# Side-chain swaps in a minibinder against a DUF3805 protein

The target is a DUF3805 domain-containing protein from Bacillota.

Target sequence: MKTYKLPCDWQISIPDNWQGEYDKDDGQCVFYPDNSDLTIRITPFHAERDGVPAPIEVMENAYIRTIPMSAKLRDAHLLNPDGFTVRMYEGTLLEEGKRVYVIYIGYYSAGELLSINVYGTNKTECEQALNIIKTVKMRCFENEKGDRGETI

Starting binder: KKKVKKKPINWEDLFSIGNGGKYKDMPLEEILAILKYLLKEYEKLAKEDKEEKEDNEEHIKFLKERIKAVENFGKDEKYKLYQYYWEDEDDN

All structures and binding effects described here are computed, and none is measured.

## E65W/N72Q/Y85V

Binder E65 grazes target I64, R87 and Y89, binder N72 grazes target N61 and R65, and binder Y85 rests on target G27. Predicted affinity is essentially unchanged, so the starting binder remains the working design. W65 spreads over target E60, Y63, I64, R87 and Y89, while Q72 and V85 make only glancing contact. The added aromatic surface brings no net gain in this combination.

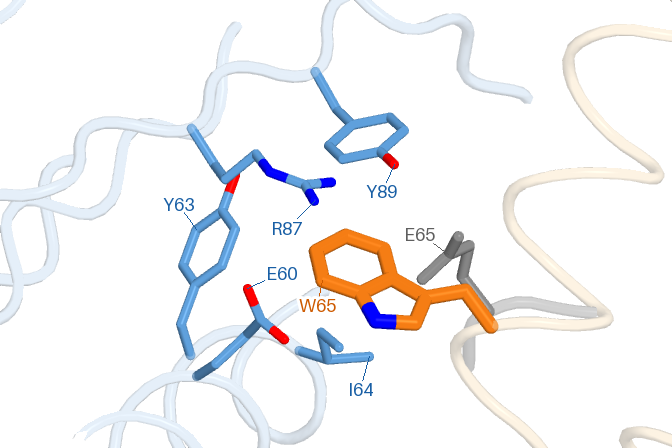
E65W near target E60, Y63, I64, R87 and Y89, with the old side chain gray, the new one orange and target residues blue. The close-ups each come from a single predicted structure, whose polar contacts are dashed; the text counts only contacts that most of the models share.

## K2S/L14V/Y42M

Binder K2 lies against target T151, binder L14 against target F45, A62, R65 and T66, and binder Y42 against target K72. The set is predicted to be harmless, but is not adopted. S2 and M42 largely withdraw, and V14 retains only target F45, suggesting that the lost contacts contribute little.

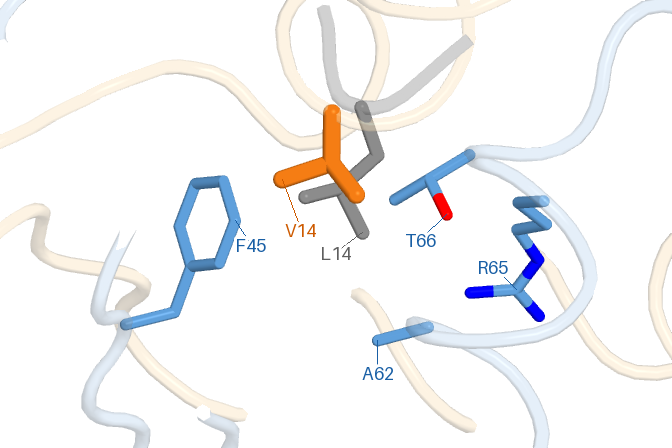
L14V with target F45, A62, R65 and T66.

## E65D/Y84K

Binder E65 makes only light contact. Y84, in the binder's second strand, nestles among target P7, C8, P44, F45 and H46, and hydrogen-bonds to target E112 and the P44 backbone. The mutant is far inferior by the score and cannot be placed reliably on the target. Replacing an enclosed ring with a flexible, charged chain is the likelier cause, though E65D may contribute.

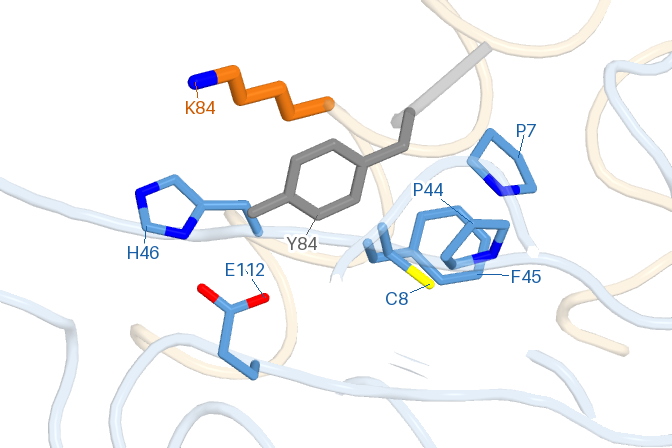
Y84K laid onto the working design's pose, with target P7, C8, P44, F45, H46 and E112.

## L14I/N19A/F73E

In the binder's first helix, L14 meets target F45, A62, R65 and T66, and N19 meets target P68. Binder F73, in the third helix, leans on target R65. This mutant is predicted to bind more weakly. I14 loses target R65, A19 only brushes target P68, and E73 stays against target R65. Since valine is tolerated at 14, the cost more plausibly comes from trimming N19 or losing the nonpolar ring at 73.

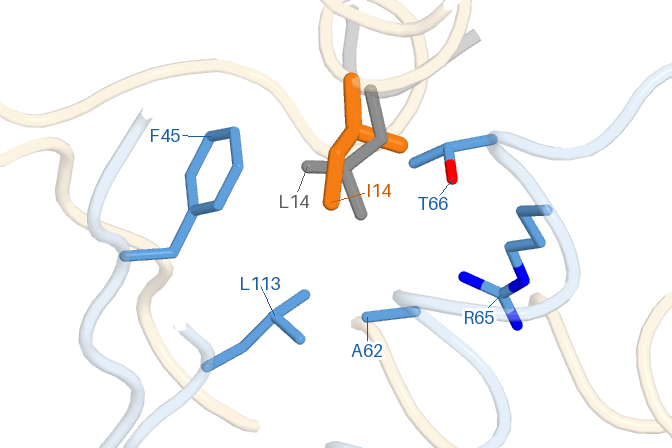
L14I with target F45, A62, R65, T66 and L113.

## D76Q/Y79L/K80S

Binder D76 touches target V58, hydrogen-bonds to target N61 and forms a salt bridge with target R65. Binder Y79 covers target E48, R49, A54, P55 and V58, and binder K80 pairs with target E48 through the backbone. Predicted affinity is much lower. S80 preserves the pairing, but Q76 loses both polar links and L79 no longer reaches target E48 or P55. The missing charge and the smaller nonpolar surface could both matter.

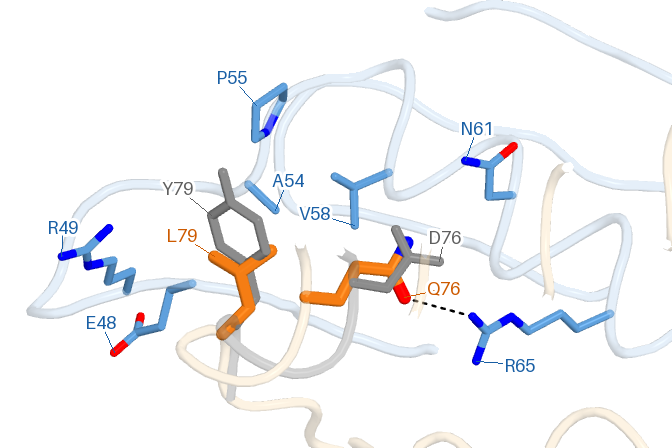
Y79L and D76Q with target E48, R49, A54, P55, V58, N61 and R65.

## L14K/L81S/W86F

Binder L14 sits by target F45 and A62, and binder L81 skims target F45, H46 and A47. Binder W86 lies across target K5, L6, P7, Y22 and T151. Together the swaps are predicted to be very harmful, and no dependable binding arrangement emerges. A charge beside target F45, a polar residue at 81 and a smaller ring at 86 could each disrupt nonpolar packing.

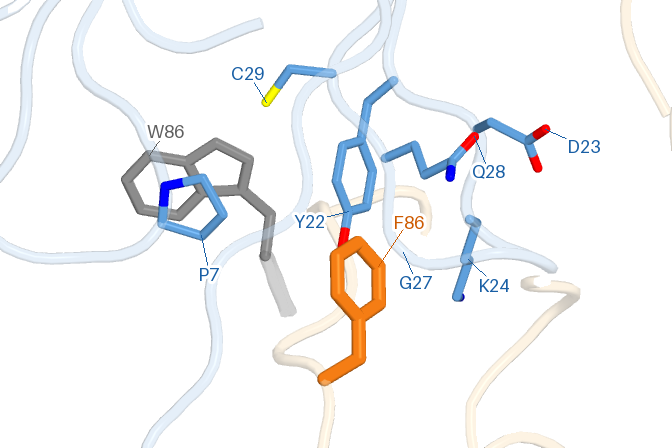
W86F laid onto the working design's pose, with target P7, Y22, D23, K24, G27, Q28 and C29.

## N56Q/Y84F

Binder N56 hydrogen-bonds to target K72, and the hydroxyl of binder Y84 to target E112. The mutant is inferior by the score. F84 keeps the ring contacts and backbone pairing but loses the E112 bond, and Q56 makes no lasting contact. The ring alone may be insufficient at 84, although either lost bond could be responsible.

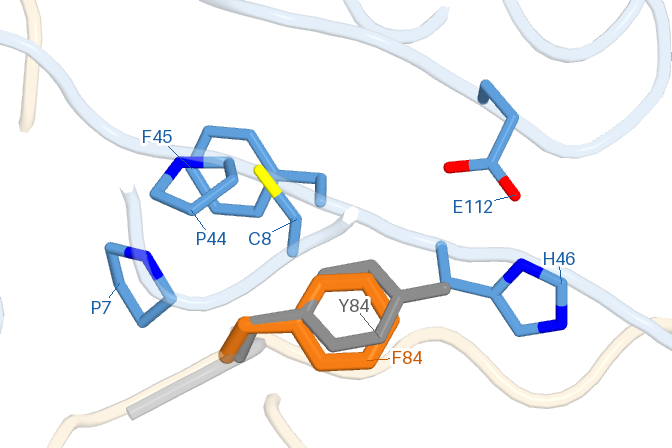
Y84F with target P7, C8, P44, F45, H46 and E112.

## K2R/F73L

Binder K2 touches target T151, and binder F73 touches target R65. Predicted affinity stays about level, and the working design stands. R2 hydrogen-bonds to the backbone of target I152, while L73 keeps the contact with target R65, so position 73 apparently needs no ring. Binder Y42 and E52 release target K72, suggesting that those contacts are dispensable.

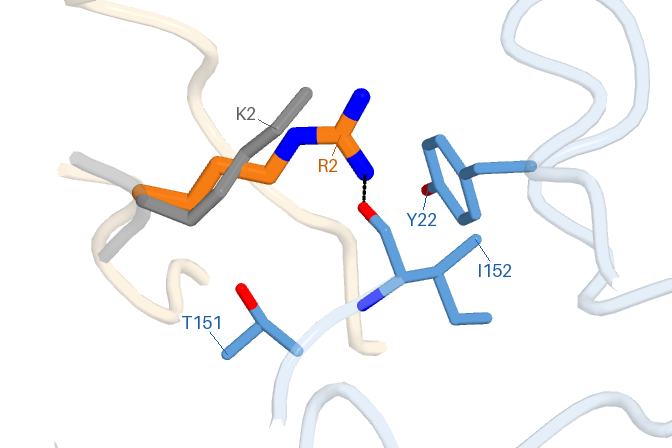
K2R with target Y22, T151 and I152.

## I34E/F73L/K80T

Binder I34, in the second helix, meets target M69, binder F73 meets target R65, and binder K80 pairs with the backbone of target E48. This mutant is predicted to bind more tightly and becomes the working design. Each new residue keeps its predecessor's partner. Binder I17 and G18 now engage target T66, and binder Y82 reaches target E48. Threonine favors strands and may steady the pairing, but its effect is not isolated.

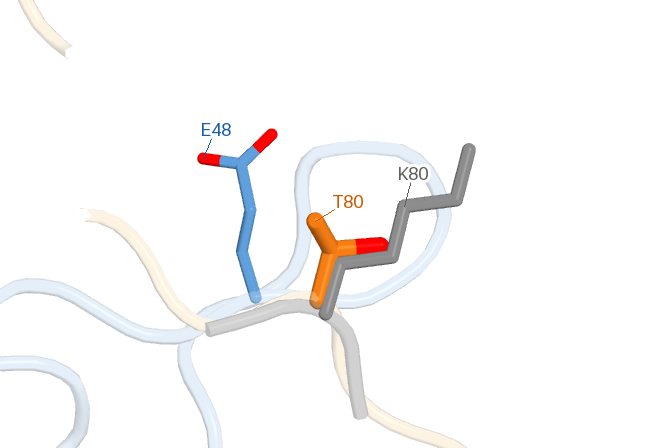
K80T beside target E48.

## H59L/E65W/L73D

In the working design, binder H59 touches target K72 and hydrogen-bonds to the backbone of target A71 and L73. Binder E65 now bonds to target R87 and Y89, and binder L73 rests on target R65. Predicted affinity is lower. L59 touches only target S70, W65 trades polar bonds for contact with target E60, I64 and Y89, and D73 disengages. Nonpolar bulk seems a poor substitute for these bonds, though the loss at 73 may also count.

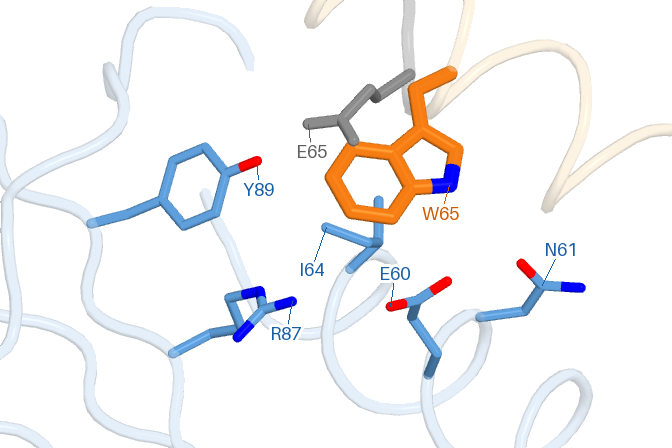
E65W with target E60, N61, I64, R87 and Y89.

## D76E/Y85V

Binder D76 engages target V58, N61 and R65, while binder Y85 now just brushes target P7 and Y22. The pair is predicted to be harmful. E76 preserves the aspartate's interactions and V85 remains peripheral, so the contacts do not explain the result. The earlier tolerance of Y85V hints that the longer acid fits less comfortably.

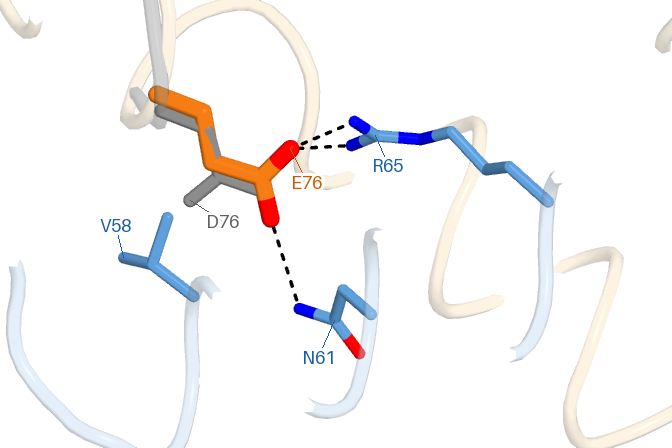
D76E with target V58, N61 and R65.

## K61L/R66M

Binder K61 has no persistent target partner. Binder R66 lies against target I64 and hydrogen-bonds to the backbone of target I67 and P68. The mutant is superior by the score, and both swaps are carried forward. L61 reaches target L73, and M66 keeps target I64 while giving up the hydrogen bonds. Binder D55 and E58 gain salt bridges to target K72, though binder E65 loses its polar links. Nonpolar chains probably suit these nonpolar partners, and shedding positive charge may help near target R65 and K72.

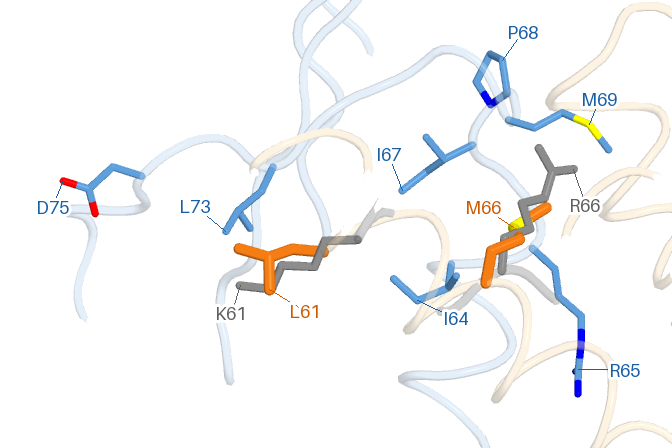
R66M and K61L with target I64, R65, I67, P68, M69, L73 and D75.

## A69G/L73K

Binder A69 fits against target N61 and I64, with its backbone hydrogen-bonded to target R65, which binder L73 also touches. This mutant is predicted to bind far more weakly. G69 keeps only the backbone bond, and K73 scarcely reaches target R65. Glycine removes a well-placed methyl group and may loosen the helix, while lysine probably repels the arginine.

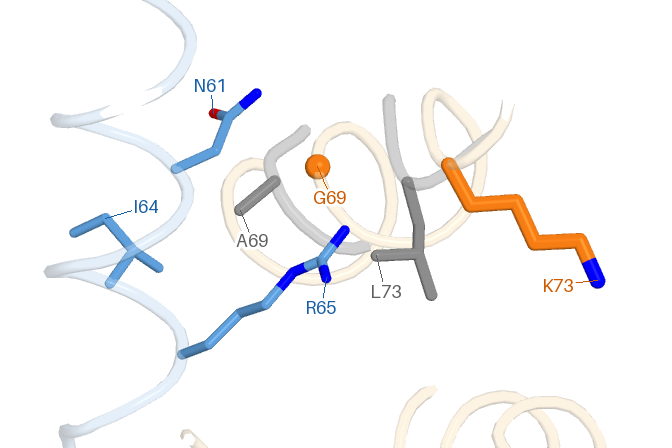
A69G and L73K with target N61, I64 and R65.

## E58Q/A69S

Binder E58 forms a salt bridge with target K72 and a backbone bond with target L73. Binder A69 abuts target N61, I64 and R65. The swaps are predicted to be neutral and are not kept. Q58 retains its contacts apart from the salt bridge. S69 preserves alanine's fit and adds hydrogen bonds to target N61 and R65. Either both swaps are mild or their effects cancel.

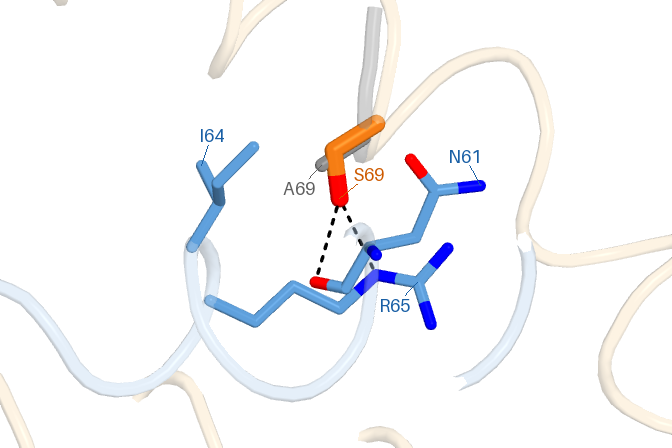
A69S with target N61, I64 and R65.

## Y23V/E43K

Binder Y23, in a loop, lies against target M69, and binder E43 has no regular target contact. Predicted affinity is higher, making this the working design. V23 only grazes target M69, and K43 remains unengaged. Binder N19 gains a hydrogen bond to the backbone of target I67, and binder E65 recovers target R87 and Y89. The benefit appears indirect, perhaps because a smaller residue at 23 lets the binder settle closer.

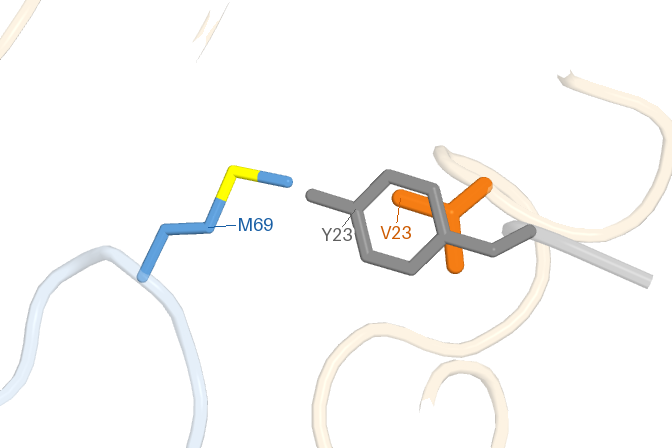
Y23V beside target M69.

## L35F/K78D/D88W

Binder L35 contacts target M69, binder K78 contacts target R49, and binder D88 skims target K24. The mutant is predicted to bind more weakly. F35 stays on target M69 and W88 covers target Y22 and K24, but D78 forms no salt bridge and drifts from target R49. Binder N19 and E65 lose their bonds to target I67 and Y89, possibly because added bulk shifts the fit.

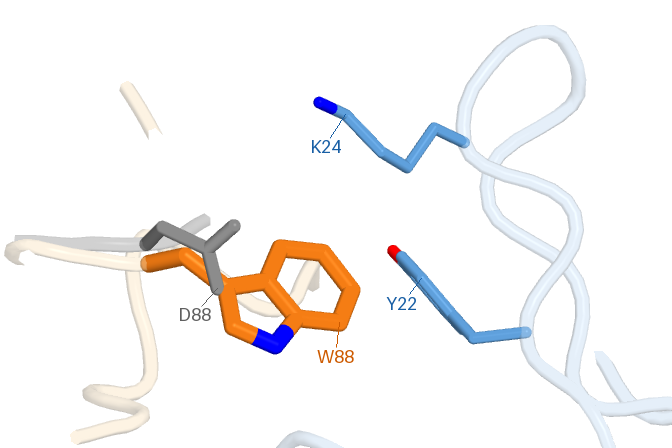
D88W with target Y22 and K24.

## I9P/E65S/Y82Q

Binder I9 touches target F45, and binder E65 bonds to target R87 and Y89. Binder Y82 pairs with the backbone of target H46 and lies over target H46 and E48. Predicted affinity is far lower, and the complex cannot be modelled with confidence. Proline may distort the loop, serine is probably too short for the glutamate's partners, and glutamine removes a ring from the paired strand. Their effects cannot be separated.

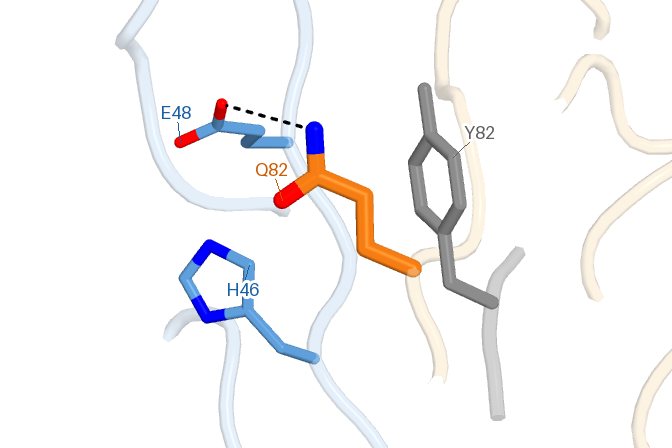
Y82Q laid onto the working design's pose, with target H46 and E48.

## F15Y/M66L/L73I

Binder F15, M66 and L73 all touch target R65, and M66 also meets target I64. These conservative swaps are predicted to be harmful. I73 holds its contact, Y15 pulls back, and L66 exchanges target R65 for M69. Binder N19 loses its hold on target I67, P68 and M69. Side-chain shape seems to matter in this cluster, even when the chemistry stays similar.

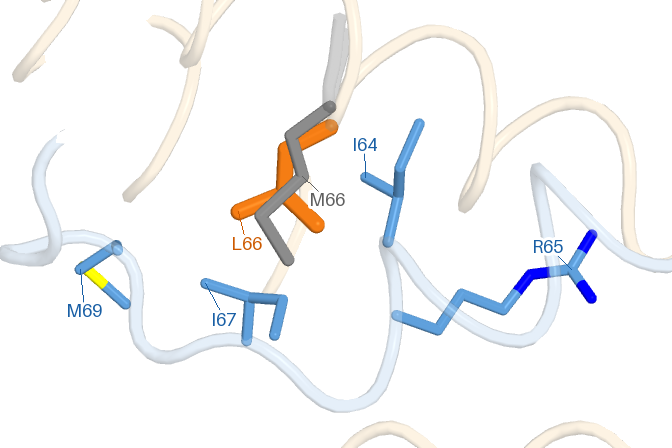
M66L with target I64, R65, I67 and M69.

## The final design

The best design carries Y23V/I34E/E43K/K61L/R66M/F73L/K80T. It is far superior to the start by the score, and its interface is predicted with confidence.

Final binder: KKKVKKKPINWEDLFSIGNGGKVKDMPLEEILAELKYLLKEYKKLAKEDKEEKEDNEEHILFLKEMIKAVENLGKDEKYTLYQYYWEDEDDN

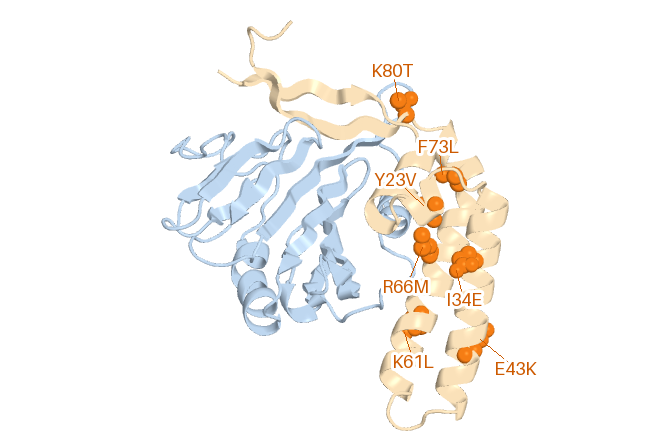
The final complex, with the target pale blue, the binder pale orange and side chains that differ from the start as orange spheres.

The predictions favor a binder strand paired with target P44, H46 and E48, carrying threonine at 80 and aromatic residues at 79, 82, 84 and 86. Binder Y84 supplies both a ring for the pocket around target P7 and F45 and a hydroxyl for target E112.

Along the binder's third helix, they favor nonpolar L61, F62, M66 and L73 against the target stretch from I64 to L73, with a small alanine or serine at 69. Binder D76 and E65 complement target R65 and R87, and binder H59 and N19 hydrogen-bond to the target's loop backbone. Positions 2, 42 and 85 appear permissive.

Because the swaps come in groups, individual blame remains tentative. The predictions argue against shrinking or replacing the aromatic residues in and beside the strand, altering D76, putting glycine at 69 or placing charge at 14 or 73. Extra tryptophan contact at the edges brings no predicted gain in the combinations tried.